Designing a Binder for a Half-Greasy, Half-Charged Site on a DJ-1/PfpI Protein

Our target is a DJ-1/PfpI domain-containing protein from Campylobacter, and its site asks two things of a binder at once. Part of the surface is greasy and wants to be covered by side chains that avoid water. Right beside it lie acids, a lysine and other polar groups, which want partners of matching charge or hydrogen bonds. The binder is a small helical protein of 82 residues, and each substitution has to respect whichever half of the site it faces. All structures here are computed, not measured, and every effect on binding is read from how a structure prediction model scores the interface.

Target sequence: MKSCIVLYDRVNLLSFAKIYDFFTKNKLDFEVVSLSEVVLDERGFELRAERYSESLYAYDIVAIPSGIGALNLRYDDIFLSWIKSSLEANLKIGLDLGILLFAGAGFLDGGKAAIRGGYKNALSEFCQYSSEDFCEYGRVLSMTGTKTSWAYLESKING

Starting binder sequence: QRLSPEERARRFRERVAENAPLFRRVLARYPTVESFERFLRGDDEATREDRQAFFRILILVNPDGGALLASFDRLAEALAAL

Modelled complex:
């Protein structure tokens, strides 16, 4: 089983750090991946993934951190084509705004997902909004990043 | 609910004290703001353990996602005071 964490332009560095720490604590085998060779975080810090411009088809778990960049990228056909390559992943994790990228890729069509309340309208274009801390639809898990949502993910990974 | 500035400062010092060996190891590897920036850009030979330790510090000292660089000086000062 191989997992990945997706970096993208204007990703939230703290959200990425939390996923990185979580995957490491749970002893997952993972890589940090991006579409472009270099991305900038929300504050302009340059980040480099371990792999870039490669299909996501080989990953069993794909996690997308929060970030304001997801607002624009949820409409970016080239970027979303890359996200669509995660189709066969058994678990697709969208942390907060990161869920918008799975939504834009079509993985939430006809479904429901959780996001922090200030971004309900951005998500509602693609699926039903859930006010819960997390929500499952098929192989997609949306989570807002609360202690409850992290605890749920831990039980799911280890169950 | 909201902590006073003094209470926030005390809790910060407690977190630094509780995690001092980890924080000292990271600051020994990344002693300057420039070295943090090189780490983020992938310009160094960081191991997976170095990356985890760095990100652990971000989580522990900046739980609300504030300015990373402002926290760097606070961390170094708190470690020196131990």
């Amino acid at each position: 089983m191989k997992s990945c964490i997706v970096l993208y332009d204007r990703v939230n560095l703290l959200s990425f750090a939390k996923i990185y720490d979580f995957f490491t604590k749970n002893k997952l085998d993972f890589e940090v991946v991006s579409l472009s060779e270099v991305v900038l975080d929300e504050r302009g810090f340059e980040l480099r993934a371990e792999r870039y411009s490669e299909s996501l088809y080989a990953y069993d778990i794909v996690a997308i951190p929060s970030g304001i960049g997801a607002l624009n990228l949820r409409y970016d056909d080239i970027f979303l084509s890359w996200i669509k390559s995660s189709l066969e992943a058994n678990l697709k994790i969208g942390l907060d705004l990161g869920i918008l990228l799975f939504a834009g890729a079509g993985f939430l069509d006809g479904g429901k997902a959780a996001i922090r309340g200030g971004y309900k309208n951005a998500l509602s274009e693609f699926c039903q909004y859930s006010s819960e801390d997390f929500c499952e639809y098929g192989r997609v898990l949306s989570m807002t990043g609360t202690k409850t949502s992290w605890a749920y993910l831990e039980s799911k990974i280890n169950g | 609910q909201r902590l006073s500035p003094e209470e926030r400062a005390r809790r910060f010092r407690e977190r630094v004290a509780e995690n001092a060996p980890l924080f000292r190891r990271v600051l020994a590897r990344y002693p300057t703001v420039e070295s943090f920036e090189r780490f983020l850009r992938g310009d160094d030979e960081a191991t997976r353990e170095d990356r985890q330790a760095f990100f652990r510090i971000l989580i522990l000292v900046n739980p609300d996602g504030g300015a990373l660089l402002a926290s760097f000086d606070r961390l170094a000062e708190a470690l020196a005071a131990l």

On the target, the greasy part includes L13, L14, F16, A17 and F45. The polar part includes Y20, D21, T24, K25 and E50, with F30 close by. In the starting binder, helix 3 does most of the work. Its F55 sits against the target's F16, A17 and Y20, its L58 covers L13 and L14, and its R48 forms a salt bridge with E50. From helices 2 and 4, the binder's L40 and L69 both reach the target's F45. We change a few residues at a time, always on the best design so far.

1. Trial 1 combines E37I, R51W, D64L and L69M. In terms of binding the target, this set presumably makes the binder inferior to the best design so far, so the start stands. The binder's R51 lay against the target's Y20 and L69 against F45, while E37 and D64 made only slight contact with F45 and L14. The new pose is too uncertain to show what replaces these contacts. Three charged residues become greasy here, which may suit the polar side of the site poorly.

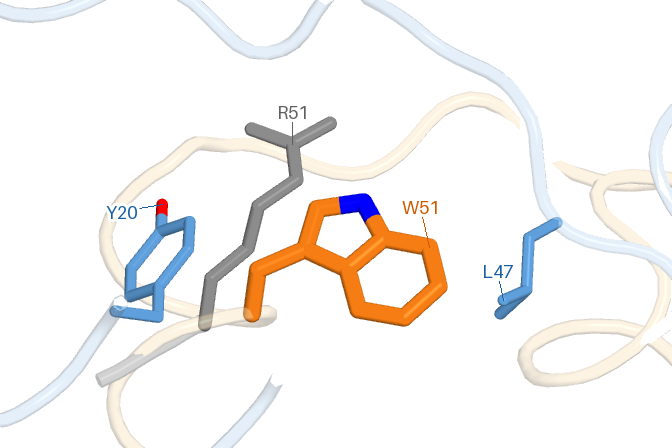
Trial 1, R51W, with the old side chain in gray, the new one in orange and the target's Y20 and L47 in blue. These views use one predicted model apiece and draw its polar contacts as dashes; some don't hold up in repeat predictions, and the text doesn't count them.

2. Trial 2 combines R41M, R48H, R56Q and L69I. The predicted change in binding is a decrease, and the start is kept again. In the starting design, the binder's R48 pairs with the target's E50 and also bonds to Y20 and to the backbone of F30. R56 forms a salt bridge with the target's D21, and R41 rests on E46. All three arginines sit beside acids and lose most or all of their positive charge, a likely part of the problem. L69I changes only the shape of a greasy contact with F45.

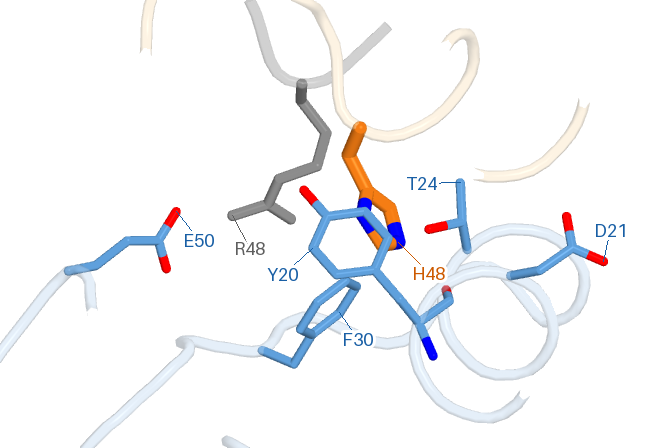
Trial 2, R48H, laid onto the earlier design's pose, with the target's Y20, D21, T24, F30 and E50.

3. Trial 3 combines R29K, Q52H and P63G. This set against the best design so far: far stronger, by prediction, and all three substitutions are carried forward. On the binder's helix 3, Q52 touched only the target's T24. H52 keeps that contact, adds D21 and forms a hydrogen bond with it. K29 stays away from the target, and G63 keeps the slight contact with L14 that P63 had. Elsewhere, the binder's D64 gains a salt bridge with the target's R43, while R48 no longer rests on Y20. The histidine's polar ring probably suits D21, but the three changes came together and share the credit.

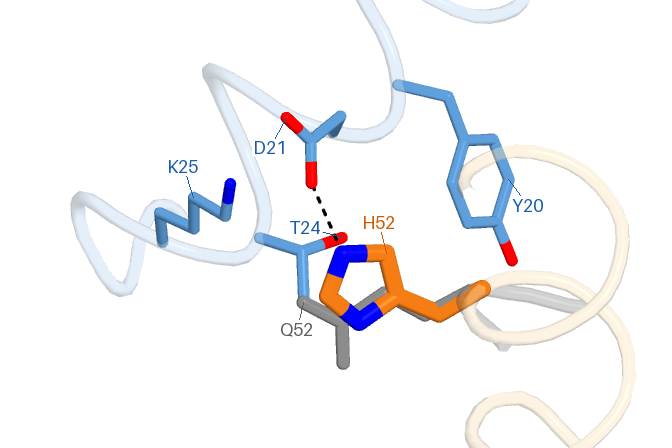
Trial 3, Q52H, with the target's Y20, D21, T24 and K25.

4. Trial 4 combines E37Q, R51N, F55R and D64F. With these, the overall complex seems far more loosely bound in the model, and the trial 3 design remains the best. The binder's F55 had been sitting against the target's F16, A17 and Y20, and D64 had been paired with R43. R51 touched Y20, while E37 had no steady contact to lose. An arginine in place of F55 brings a charge into largely greasy surroundings, which is a plausible reason for the drop, though not an isolated one.

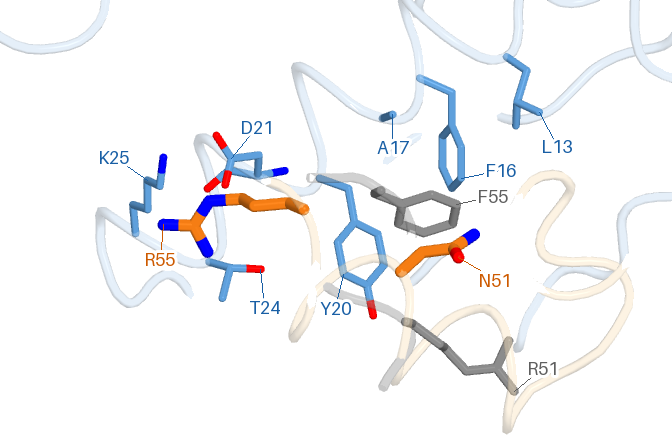
Trial 4, F55R and R51N, laid onto the earlier design's pose, with the target's L13, F16, A17, Y20, D21, T24 and K25.

5. Trial 5 combines R41F, F55I, L58V and G63A. In terms of binding the target, they presumably make the binder far inferior to the best design so far, and none is kept. F55 and L58, neighbors on the binder's helix 3, cover F16, A17, Y20 and L13 of the target. Both replacements are still greasy but smaller, so they may fill the space less well. R41 also rests on the target's E46, and the hydrogen bond there runs backbone to backbone. G63 had only a light touch on L14.

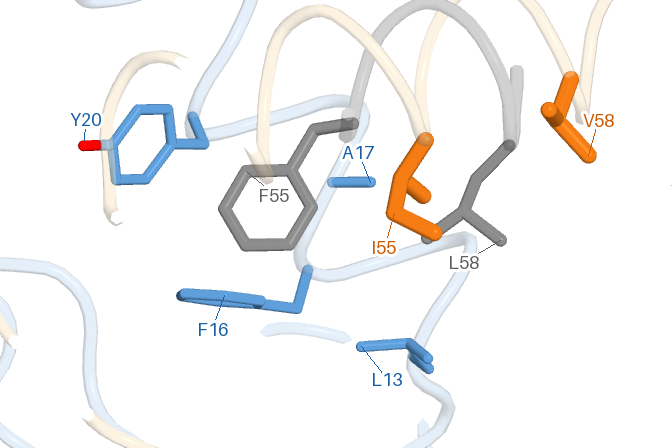
Trial 5, F55I and L58V, laid onto the earlier design's pose, with the target's L13, F16, A17 and Y20.

6. Trial 6 combines R48W, F55K and I59V. The predicted change in binding is a large decrease, so the best design so far is unchanged. The binder's R48 holds E50 by charge and bonds to the backbone of F30, while F55 covers the greasy patch at F16 and A17. I59 lies along the target's A17, K18 and D21. The set takes a positive charge away from an acid and places another among greasy residues, which probably hurts on both counts. What I59V adds to this cannot be separated out.

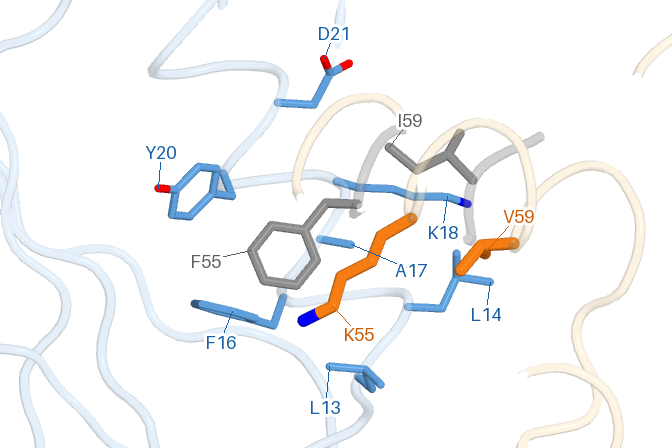
Trial 6, I59V and F55K, laid onto the earlier design's pose, with the target's L13, L14, F16, A17, K18, Y20 and D21.

7. Trial 7 combines E37D, F55I and R56F. The set against the best design so far: far weaker, by prediction, and it is dropped. By this stage the binder's R56 sits near the target's K25, a neighbor of the same charge, so removing it might have looked harmless. The contacts do not explain what R56F does. F55I is easier to read, since it gives up an aromatic ring beside F16, A17 and Y20, and that loss may contribute. E37 had no steady contact with the target.

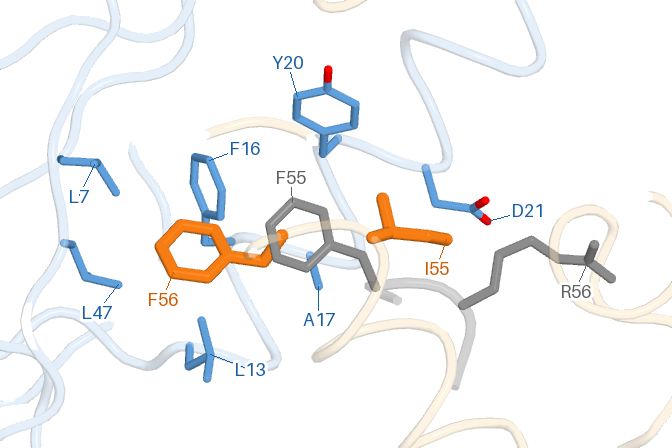
Trial 7, F55I and R56F, with the target's L7, L13, F16, A17, Y20, D21 and L47.

8. Trial 8 combines L40P, G63F, G65V and G66V. With these, the overall complex seems far more loosely bound, again as a prediction, and the trial 3 design is retained. The binder's L40 sits in helix 2 and covers the target's F45. The three glycines lie where the loop meets helix 4, and they only graze L13, L14 and F45. Proline tends to disrupt helices, so L40P may disturb the binder's own fold. The larger side chains at the glycines could matter too, and this trial cannot tell them apart.

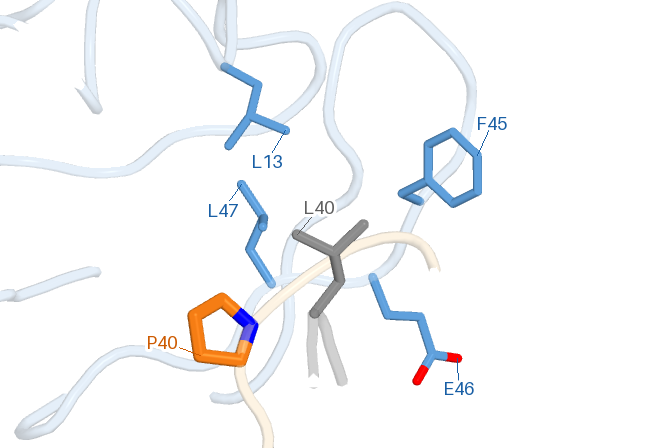
Trial 8, L40P, laid onto the earlier design's pose, with the target's L13, F45, E46 and L47.

9. Trial 9 combines R41H, R48L and G66F. In terms of binding the target, this presumably makes the binder far inferior to the best design so far, which carries on unchanged. R48 is the binder residue that pairs with the target's E50, bonds to the backbone of F30 and rests on its side. Leucine can still make greasy contact but has no charge to offer E50, a likely cost. R41 had been lying against E46, and G66 was only just in reach of F45.

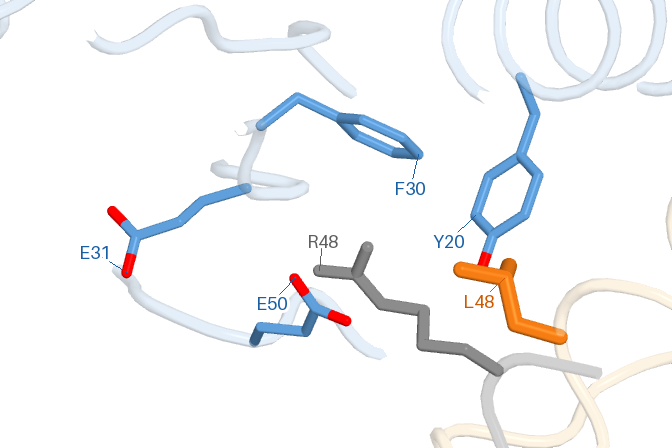
Trial 9, R48L, laid onto the earlier design's pose, with the target's Y20, F30, E31 and E50.

10. Trial 10 combines L40M, H52R, F55N and G65I. The predicted change in binding is a large decrease, and nothing is carried forward. The binder's H52 had been bonded to the target's D21 and touching T24, F55 had been covering F16, A17 and Y20, and L40 had been on F45. G65 was only brushing L13 and F45. Asparagine is smaller and more polar than phenylalanine, so F55N probably leaves the greasy patch poorly covered. The other three changes cannot be judged from this result.

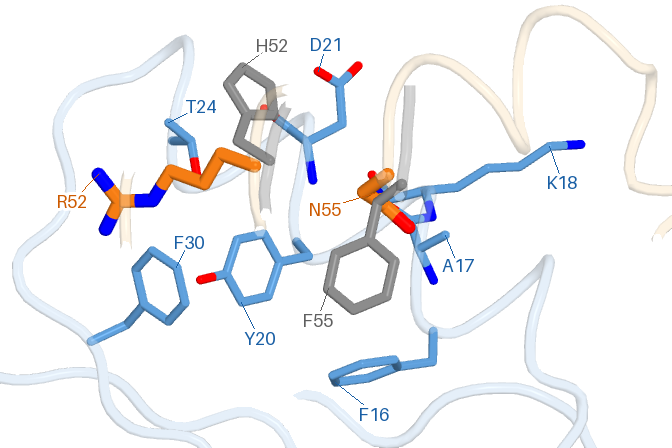
Trial 10, F55N and H52R, laid onto the earlier design's pose, with the target's F16, A17, K18, Y20, D21, T24 and F30.

11. Trial 11 combines R13D, H52Q, N62V and G65P. This set against the best design so far: far weaker, by prediction, so the trial 3 design stays in place. H52Q restores the starting residue, which had touched T24 but not D21. Losing the histidine's contacts with D21 is therefore a plausible part of the drop. The binder's R13 has no steady contact with the target, and N62 and G65 have only slight ones, so the contacts say little about their share.

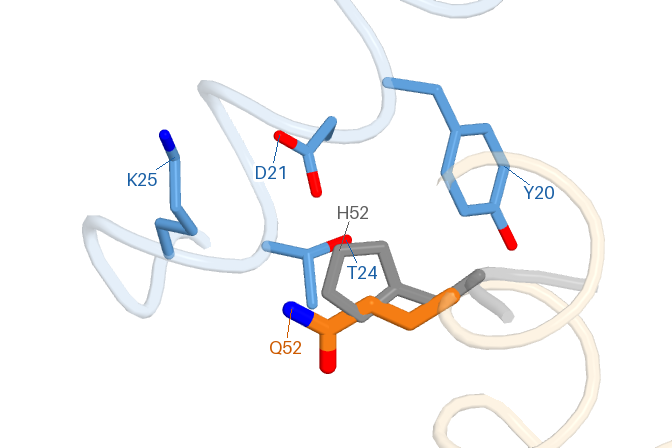
Trial 11, H52Q, with the target's Y20, D21, T24 and K25.

12. Trial 12 combines E37F, R41H and R48Y. With these, the overall complex seems far more loosely bound in the prediction, and the best design so far is kept. The binder's R48 again loses its salt bridge partner role toward the target's E50. Tyrosine is polar and aromatic but normally uncharged, which may be why it does not stand in for arginine. R41 had been resting on E46, and E37 had no steady contact.

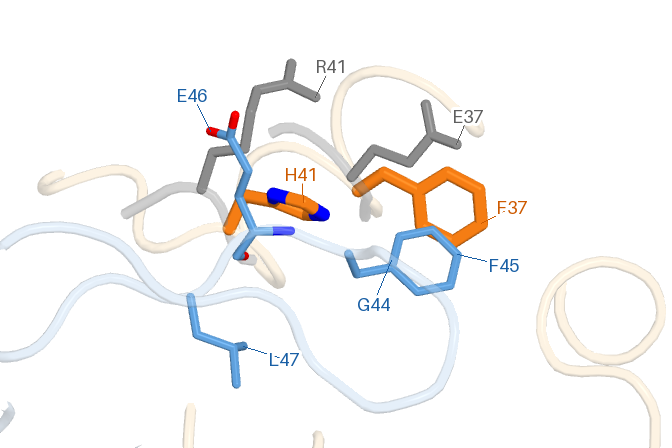
Trial 12, R41H and E37F, laid onto the earlier design's pose, with the target's G44, F45, E46 and L47.

13. Trial 13 combines R48M, G63M and L69W. In terms of binding the target, these presumably make the binder far inferior to the best design so far, and they are set aside. Methionine is long and flexible like arginine but carries no charge, so E50 on the target probably goes unanswered. On helix 4, the binder's L69 had been covering F45, and tryptophan is much bulkier there. G63 had little contact, only a touch on L14.

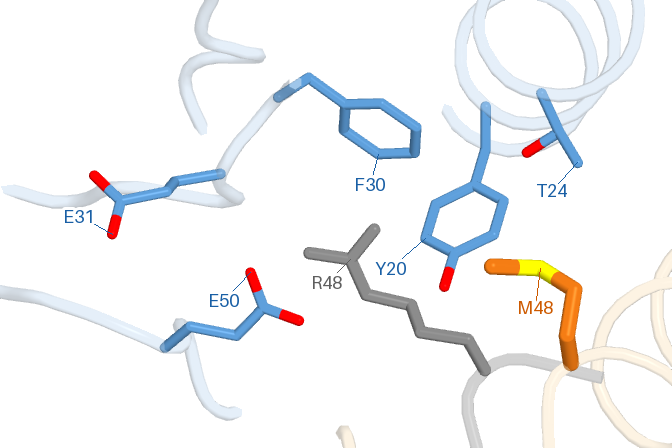
Trial 13, R48M, laid onto the earlier design's pose, with the target's Y20, T24, F30, E31 and E50.

14. Trial 14 combines E37L, R48Y, F55L and D64E. The predicted change in binding is a large decrease, and the trial 3 design still leads. D64E keeps the negative charge that had paired with the target's R43, so charge at that position is not an obvious culprit. F55L stays greasy beside F16, A17 and Y20 but loses the ring, and R48Y loses the charge facing E50. Either loss could weaken the predicted interface, and the trial does not say which weighs more.

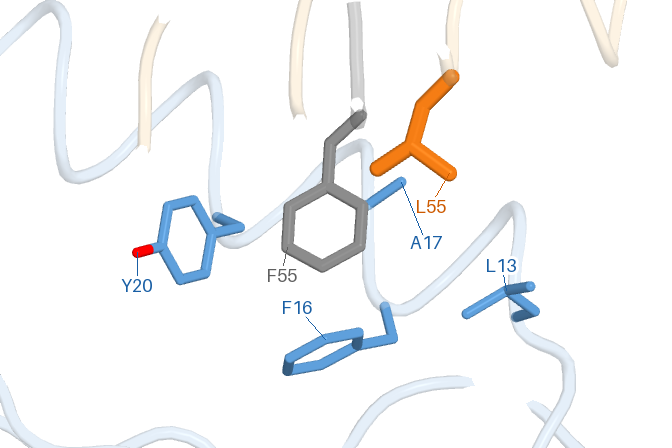
Trial 14, F55L, laid onto the earlier design's pose, with the target's L13, F16, A17 and Y20.

15. Trial 15 combines E37Q, F55S and I59L. The set against the best design so far: far weaker, by prediction, so it goes no further. Serine is small and polar, and it probably covers little of the target's F16, A17 and Y20 where F55 had been. I59L keeps a greasy side chain of the same size but a different shape beside A17, K18 and D21, and its own effect is unknown.

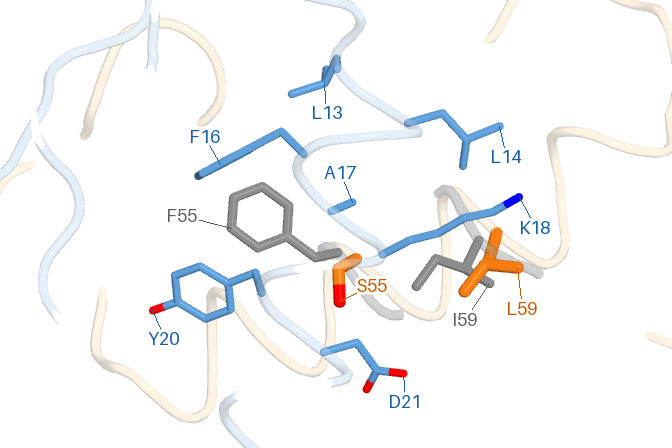
Trial 15, I59L and F55S, laid onto the earlier design's pose, with the target's L13, L14, F16, A17, K18, Y20 and D21.

16. Trial 16 combines A20G, L40V, N62G and G65I. With these, the overall complex seems far more tightly bound, by prediction, and all four become part of the new best design. On helix 4 of the binder, I65 now covers the target's L13 and F45, which G65 only grazed. V40 pulls back to a slight contact with F45, while F54 moves onto F45 and I59 reaches L14. The binder also gives up R51's contact with Y20 and D64's salt bridge with R43. More greasy cover probably helps, but G65I also appeared in trial 10 and did not rescue that set.

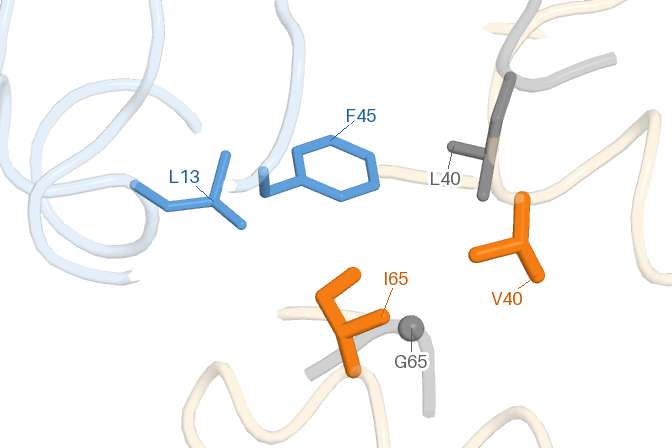
Trial 16, L40V and G65I, with the old binder laid onto the new pose and the target's L13 and F45.

17. Trial 17 combines R51Q, R56Y, G63Q and I65V. In terms of binding the target, they presumably make the binder far inferior to the best design so far, and the trial 16 design stays. The binder's I65 had been covering L13 and F45, and valine is smaller, so it may cover them less fully. R56 was near the target's K25, and R51 and G63 had only light contacts, with Y20 and L14.

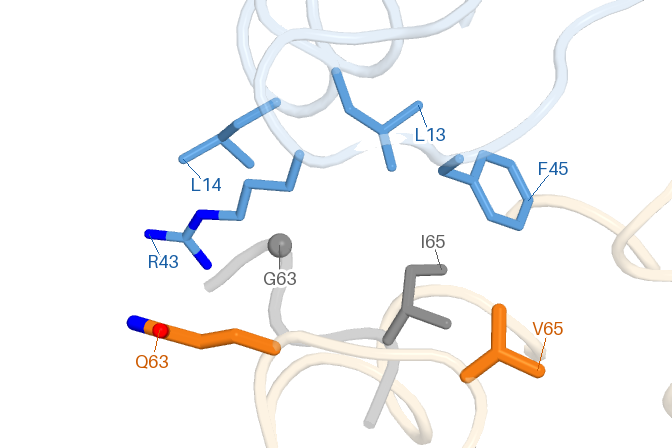
Trial 17, I65V and G63Q, laid onto the earlier design's pose, with the target's L13, L14, R43 and F45.

The overall best is the design from trial 16, with predicted binding far stronger than the start's. It carries A20G, R29K, L40V, Q52H, N62G, P63G and G65I.

Final binder sequence: QRLSPEERARRFRERVAENGPLFRRVLAKYPTVESFERFVRGDDEATREDRHAFFRILILVGGDIGALLASFDRLAEALAAL

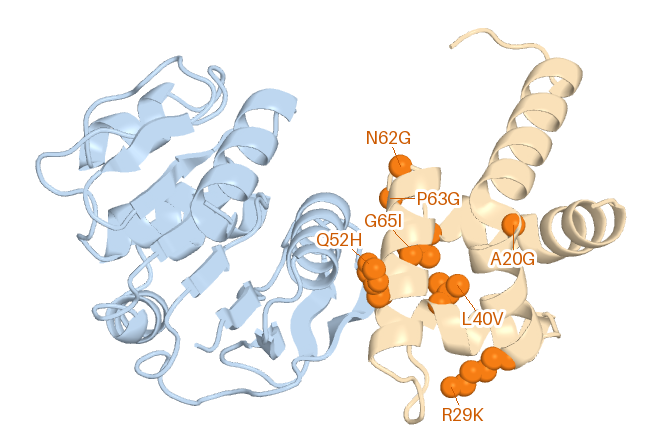
The whole final complex, with the target in pale blue, the binder in pale orange and the side chains that differ from the start as orange spheres.

What does this target want from a binder? The predictions favor a third helix that is greasy in the middle and polar where it meets charge. At position 55 they favor phenylalanine against F16, A17 and Y20. Every set that replaced it, whether with a charged, small polar or smaller greasy residue, scored far worse. At position 48 they favor arginine, facing E50 and F30, since no set with histidine, tryptophan, leucine, tyrosine or methionine there did better. At 52, histidine beside D21 and T24 looks better than glutamine or arginine.

Around these, the predictions favor greasy residues at 58 and 59 for L13, L14 and A17, and isoleucine at 65 for L13 and F45. The case for 65 is less firm, because isoleucine there appeared in one set that gained and one that lost. Glycines at 62 and 63 came in with sets that gained, but their own effect is unknown.

The things to avoid, on this evidence, are charge in the greasy patch, loss of positive charge facing E50, and proline inside the helices. Every trial changed several residues at once, so each lesson is a lead to test one substitution at a time.